# Designing a minibinder against the exodeoxyribonuclease 7 small subunit

The target was the bacterial exodeoxyribonuclease 7 small subunit.

Target sequence: MNAGETSFEELYARLEQTAAKLEQGNLTLEEALRLYEEGVALVAQLRAILSKAELRVRQLHDRLAGDETVLREAEFDYEADGP

Starting binder: MEEERRIRRLRRRIRRLRLKVDVVEIRFEMYVARQIARQIYQEYSSSSGSGGGEPPPPVFELVIRIFPAAKEKLREARRLLRELD

Backbone model:
């Protein structure tokens, strides 16, 4: 279970897989709409994650306190930027 | 200064990821619109014969307008992604 670390990557991979199925073009309209609905839900989840990250970055820019933990964990993926 | 550089990097990463999601969403729009157009064309071909049939109603025209716009959006998003590398 990799939900905590790779939530964005897992959702993005599922989104790509759904898009690939659509690109095959061998779907009925019903099947295409079902995949579209799945994709819309994945996009919404991905955008929610990005919106939270963007908010944290804006908070960091204005000051330091608050919810810096999320932003600092995002920086863990970049080992080159340590203070 | 180092904090400003770190913030700029984070913003670029977020923008890059957002563009990646946008690209996939646009691909969805293109293929769903394509499937709708095919379904409508299939129905009109059955009743009036293939080829030379009259264009279907406003739904088909909407798809024709959406598809080129989506292609332009896709090209632009991919260009921006290359610039964020």
């Amino acid at each position: 279970m990799n939900a905590g670390e790779t939530s964005f990557e897992e959702l993005y991979a599922r989104l790509e897989q759904t898009a690939a199925k659509l690109e095959q073009g061998n779907l009925t309209l019903e099947e295409a709409l079902r995949l579209y609905e799945e994709g819309v839900a994945l996009v919404a989840q991905l955008r929610a994650i990005l919106s939270k990250a963007e908010l944290r970055v804006r908070q960091l820019h204005d000051r330091l306190a608050g919810d810096e933990t999320v932003l600092r964990e995002a920086e863990f993926d970049y080992e080159a930027d340590g203070p | 200064m180092e904090e400003e550089r770190r913030i700029r990097r984070l913003r670029r990463r977020i923008r890059r990821l957002r563009l990646k999601v946008d690209v996939v969403e646009i691909r969805f729009e293109m293929y769903v619109a394509r499937q709708i157009a095919r379904q409508i064309y299939q129905e009109y071909s059955s009743s009036s014969g293939s080829g030379g049939g009259e264009p279907p109603p406003p739904v088909f025209e909407l798809v024709i307008r959406i598809f080129p716009a989506a292609k332009e959006k896709l090209r632009e998003a991919r260009r921006l992604l290359r610039e964020l590398d």

All structures and outcomes here were computed from models of the interface, not measured.

## Along the binder's first helix

The first variant of the binder, I7S+L17F+Q39N, came out behind the starting design in the prediction. S7 traded packing against target L60 and H61 for a hydrogen bond to H61. F17 still met target F8 and L50, while N39 added a hydrogen bond to the backbone of target L27. The binder also shifted, so no single mutation could be blamed.

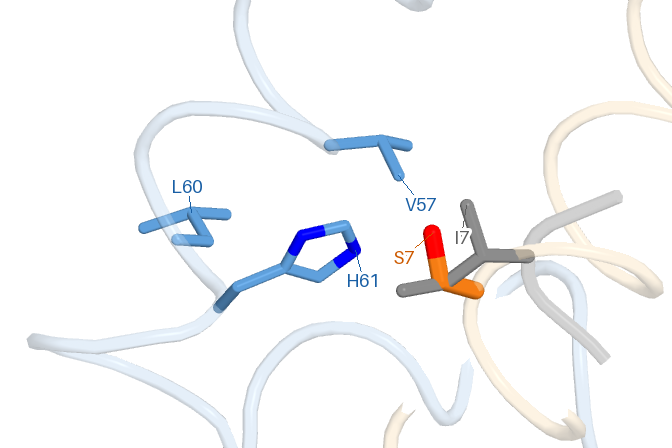
I7S beside target V57, L60 and H61, with the old side chain gray, the new one orange and target residues blue. Each close-up shows one of several predicted models, with close polar atoms joined by dashes; the discussion ignores those that don't recur across predictions.

K20H+E25K+Q35L left predicted affinity about unchanged. H20 kept the contact with target Y12, and L35 only grazed target T28 and A32. K25 still lay against target V43 but replaced a salt bridge to target R47 with a like-charge pairing, suggesting that this bridge was dispensable.

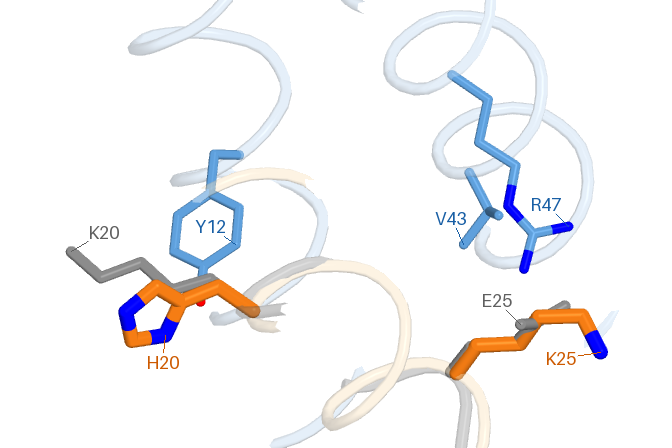
E25K and K20H with target Y12, V43 and R47.

R18K+F28Q also finished level. K18 preserved the positive charge, the salt bridge to target E54 and the packing on target L50. The smaller, polar Q28 retained target A19, L22 and Y36 but lost L15, T18 and G39, at surprisingly little apparent cost.

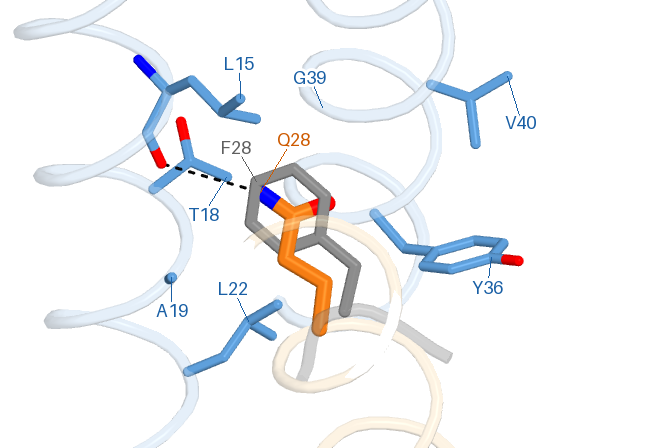
F28Q among target L15, T18, A19, L22, Y36, G39 and V40.

Predicted affinity was lower for D22E+R27I. Binder D22 had formed a salt bridge with target R47, and binder R27 had paired with target E16 and E23. Neither replacement held a steady contact, even though glutamate kept the charge. The lost bridges probably mattered, but their shares could not be separated.

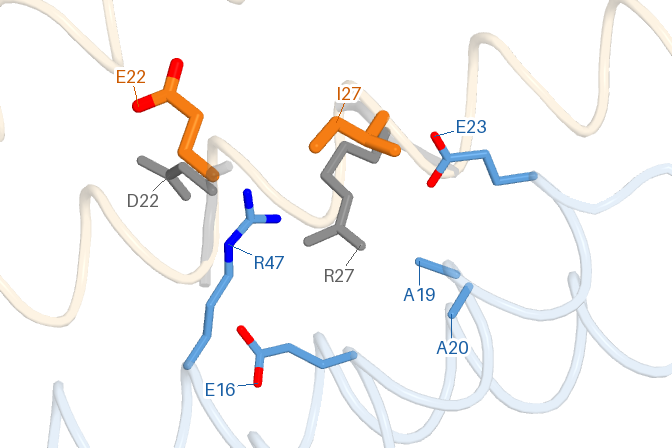
R27I and D22E with target E16, A19, A20, E23 and R47.

L10T+R11H+L17G fell far behind in the prediction. Binder L10 and R11 had rested on target V57, and L17 on target F8 and L50. The variant could not be placed reliably, so its contacts were unknown. Shrinking two leucines may have removed useful surface, and glycine may have destabilized the helix.

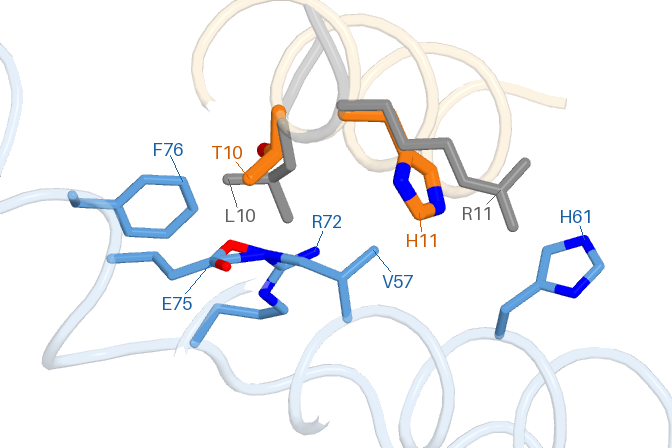
L10T and R11H with target V57, H61, R72, E75 and F76.

## The patch around target L15 and its neighbors

V24L+F28M came out ahead in the prediction and became the incumbent, the design carried forward. The longer L24 kept target Y12 and L15 and reached E16. M28 covered the phenylalanine's old site except for target T18, although binder R27 lost its bridge to target E16. A larger aliphatic residue beside a flexible one may have fitted this largely hydrophobic patch better.

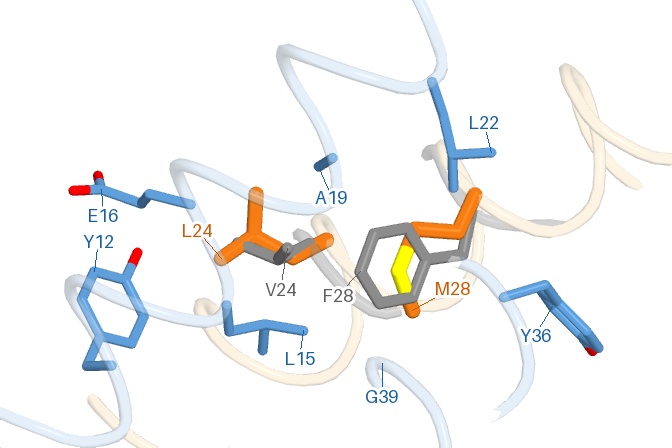
F28M and V24L against target Y12, L15, E16, A19, L22, Y36 and G39.

I7F+E25H tied with the new incumbent. Where I7 now touched only target H61, the aromatic ring also reached L60 and L64. H25 exchanged the salt bridge for hydrogen bonds to target Y36 and R47, and binder E4 gained one to target H61. Extra contacts brought no clear predicted gain.

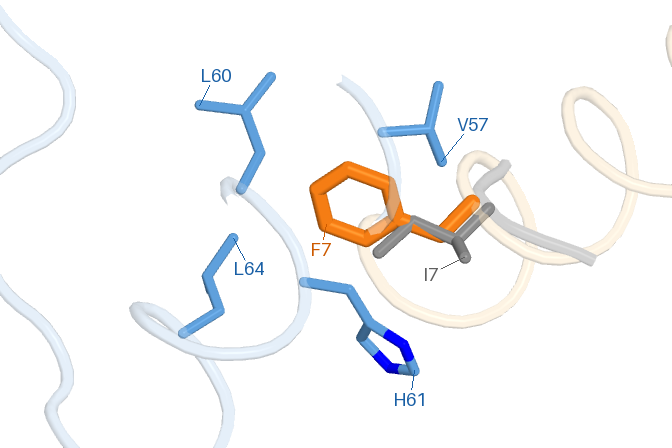
I7F near target V57, L60, H61 and L64.

K20Q+E29A made little difference to predicted affinity. Q20 still packed against target Y12 and A29 against target Y36, so neither contact seemed to need a charge.

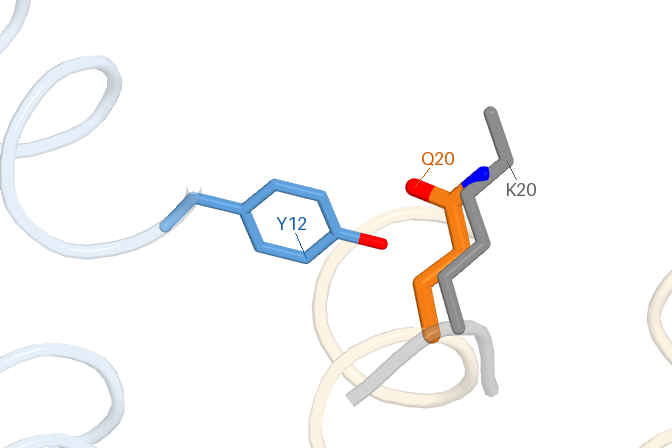
K20Q beside target Y12.

## The stretch from target L50 to L64

With I14M+R18M+E29D, predicted affinity was lower. M14 kept target A53 and E54 but exchanged L50 for V57. M18 still covered target L50 but, being neutral, could not form the salt bridge to E54. D29 gained a hydrogen bond to target Y36. The lost bridge was a plausible cause, though not an isolated one.

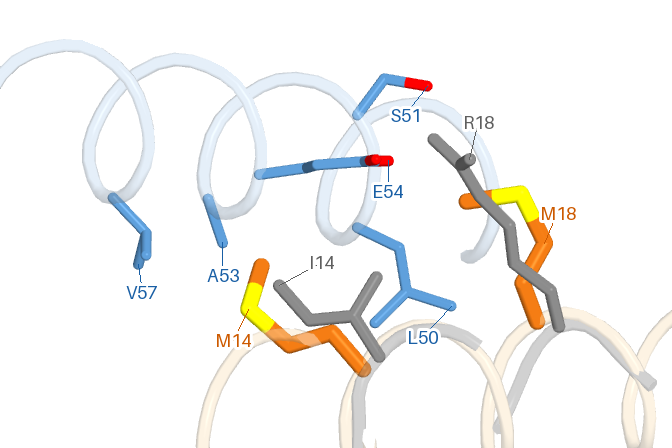
I14M and R18M with target L50, S51, A53, E54 and V57.

I7F+E25H+P68N came out far ahead in the prediction, and all three mutations were carried forward. F7 spread across target V57, L60, H61 and L64, H25 hydrogen-bonded to target R47, and binder E4 engaged target H61. Yet I7F+E25H alone had tied, so the difference lay in P68N, in the binder's second helix. Neither residue at 68 held a target contact. Removing a helix-disrupting proline may have steadied the binder, but the contacts did not explain the gain.

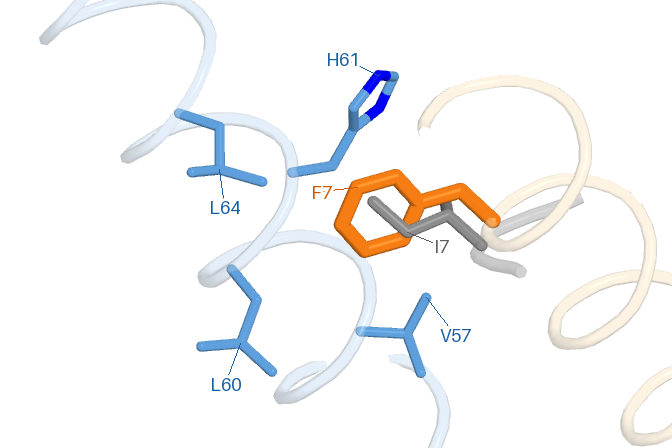
I7F with target V57, L60, H61 and L64.

## Around target F8 and the loop at L27

L17D+L62A ran even with this incumbent. Despite its charge, D17 stayed against the hydrophobic target residues F8 and L50, although binder I14 lost L50. Binder position 62 had no steady contact before or after.

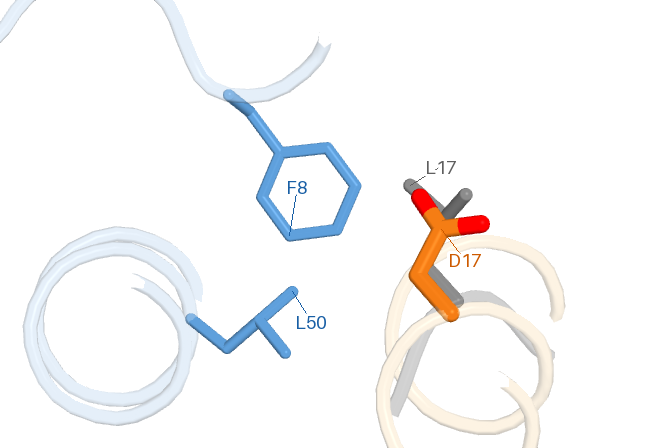
L17D beside target F8 and L50.

Predicted affinity again barely moved with L17D+Y31S+G52K. This time D17 also packed against and hydrogen-bonded to target Y78. S31 kept the tyrosine's contacts with target L22 and E23, while K52, in a binder loop, found no lasting partner. Position 17 evidently did not require leucine.

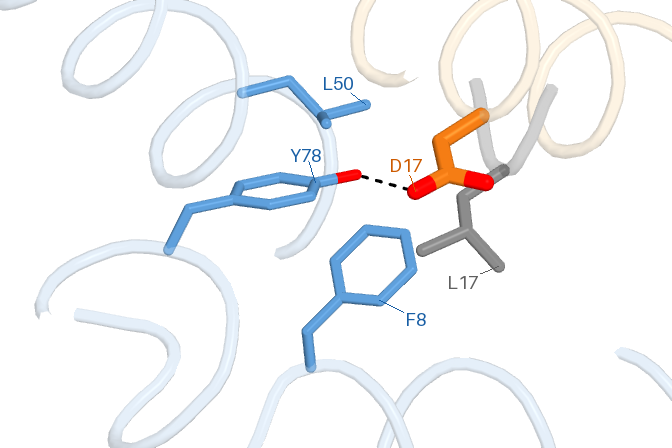
L17D with target F8, L50 and Y78.

K20Q+Q35A was another draw. Q20 remained on target Y12. A35 gave up a hydrogen bond to the backbone of target L27 and only brushed L29 and A32. Binder R34 gained a bond to the backbone of target L22, which may have compensated.

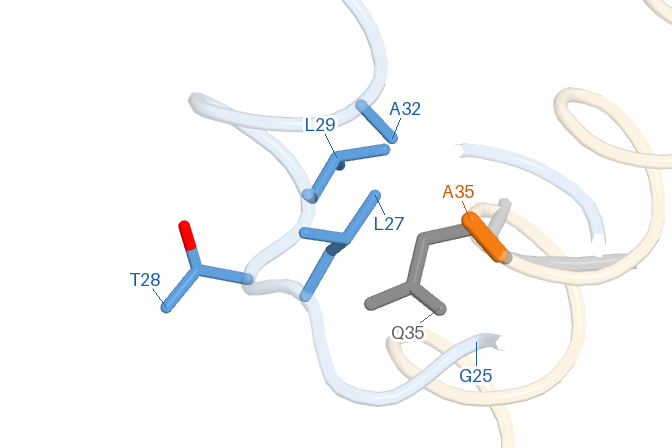
Q35A near target G25, L27, T28, L29 and A32.

## The middle of the interface

R18T+K20Q+E29A came out behind in the prediction. Binder R18 had packed on target L50, hydrogen-bonded to S51 and paired with E54, whereas the short T18 scarcely reached L50. Binder I14 lost target L50 too. Q20 and A29 kept their contacts and had been harmless together in an earlier incumbent, making R18T the likely cause.

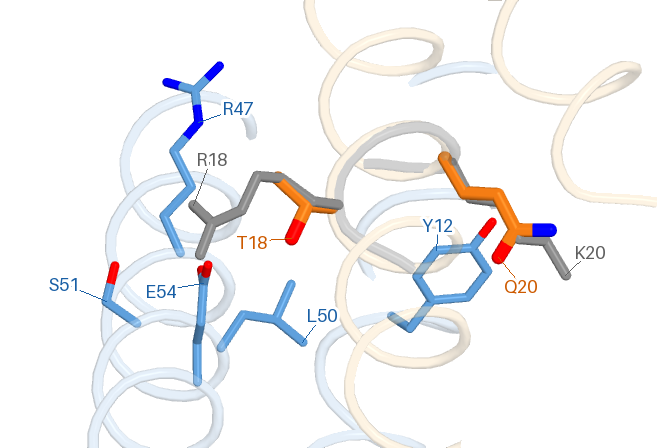
R18T and K20Q with target Y12, R47, L50, S51 and E54.

Predicted affinity was far lower for R18E+V21K+I36F, and no trustworthy binding arrangement emerged. E18 would have faced the like-charged target E54, and K21 would have brought a charge to where valine sat against target Y12, V43 and L46. Binder I36 had only skimmed target L29. Either charge could have been disruptive, but that remained an inference.

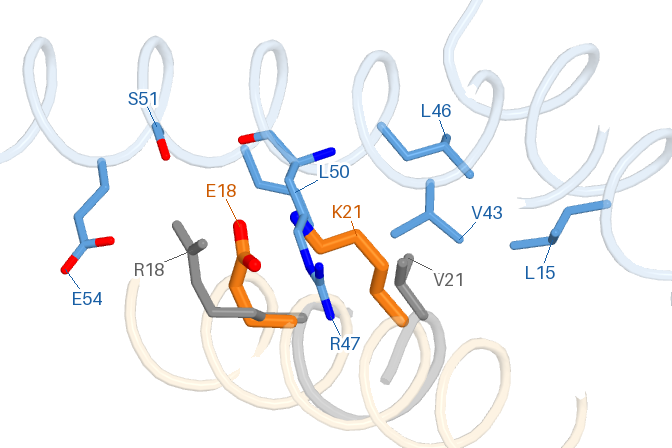
V21K and R18E laid onto the incumbent's pose, with target L15, V43, L46, R47, L50, S51 and E54.

V21L+V32Q+I36V trailed the incumbent in the prediction. L21 lost target V43 and reached toward R47 and L50, while binder K20 came off target Y12. The polar Q32 kept target Y36 but lost L22, and V36 remained marginal. Leucine may have been too large for the valine's site, though V32Q could equally have contributed.

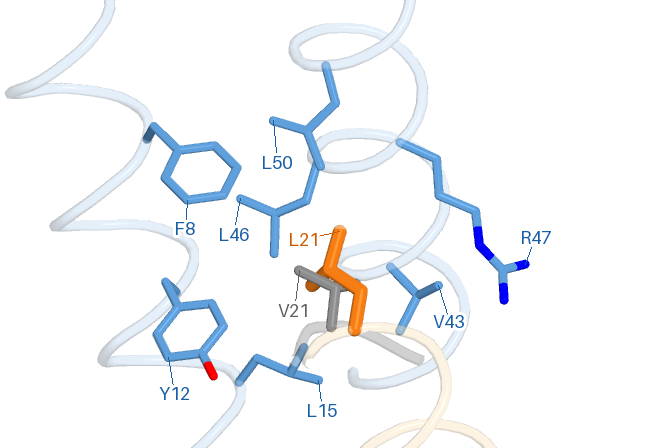
V21L among target F8, Y12, L15, V43, L46, R47 and L50.

## The ends of the interface

Y31S+R38K left the prediction essentially where it was. Serine again maintained contact with target L22 and E23, suggesting that the aromatic ring added little. Neither R38 nor K38 steadily touched the target.

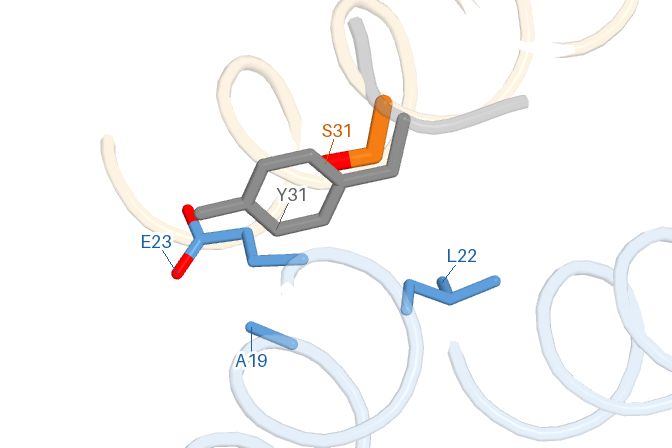
Y31S beside target A19, L22 and E23.

F7T+Y31V likewise matched the incumbent. V31 kept target L22 and E23, but T7 only grazed target V57, H61 and L64, and binder E4 lost H61. Binder E3 picked up target L64. The phenylalanine's broad contact therefore appeared less important than it looked.

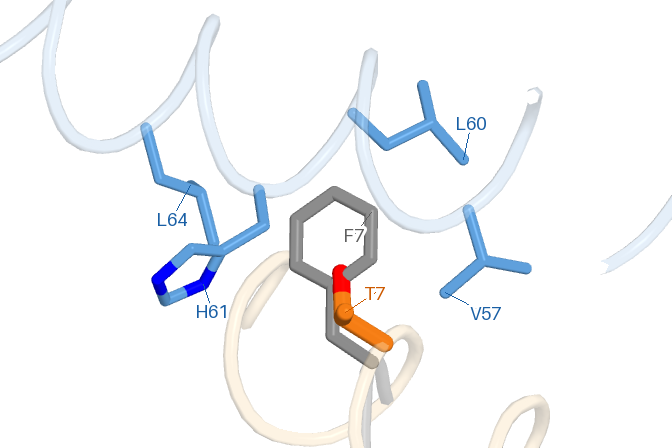
F7T with target V57, L60, H61 and L64.

## What the predictions favor

The best design carried I7F+V24L+E25H+F28M+P68N. It had a confidently modelled interface and came out far ahead of the start in the prediction.

Final binder: MEEERRFRRLRRRIRRLRLKVDVLHIRMEMYVARQIARQIYQEYSSSSGSGGGEPPPPVFELVIRIFNAAKEKLREARRLLRELD

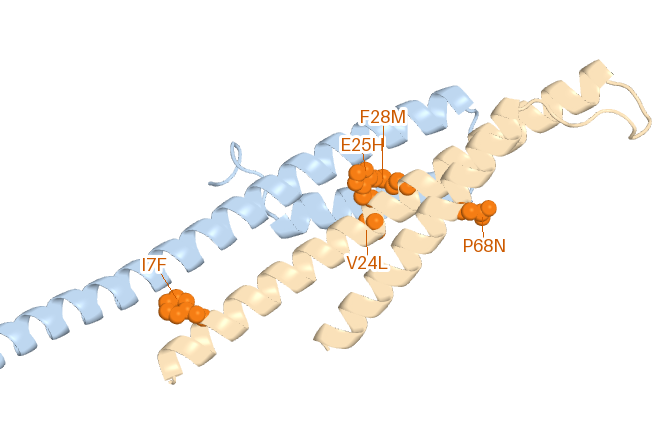
The final complex, with the target pale blue, the binder pale orange and side chains changed from the start as orange spheres.

The predictions favored one long binder helix laid along the target's helices. Its center did best with a compact valine at 21 against target Y12, V43 and L46, and with L24 and M28 together over the patch around target L15. Binder L10, I14 and V32 extended this hydrophobic stripe, although none was tested alone.

The clearest charge preference was for a long, positive side chain at binder 18, facing target E54: lysine was tolerated, while every variant with a neutral or acidic residue there fell behind. Keeping binder D22 opposite target R47 and R27 opposite target E23 was also favored, at least as a pair. Binder positions 7, 20, 25, 31 and 35 accepted varied side chains, and asparagine was preferred to proline at 68, away from the interface.

The changes to avoid, each tested only alongside others, were glycine at binder 17, a larger or charged residue at 21, and loss of the positive charge at 18.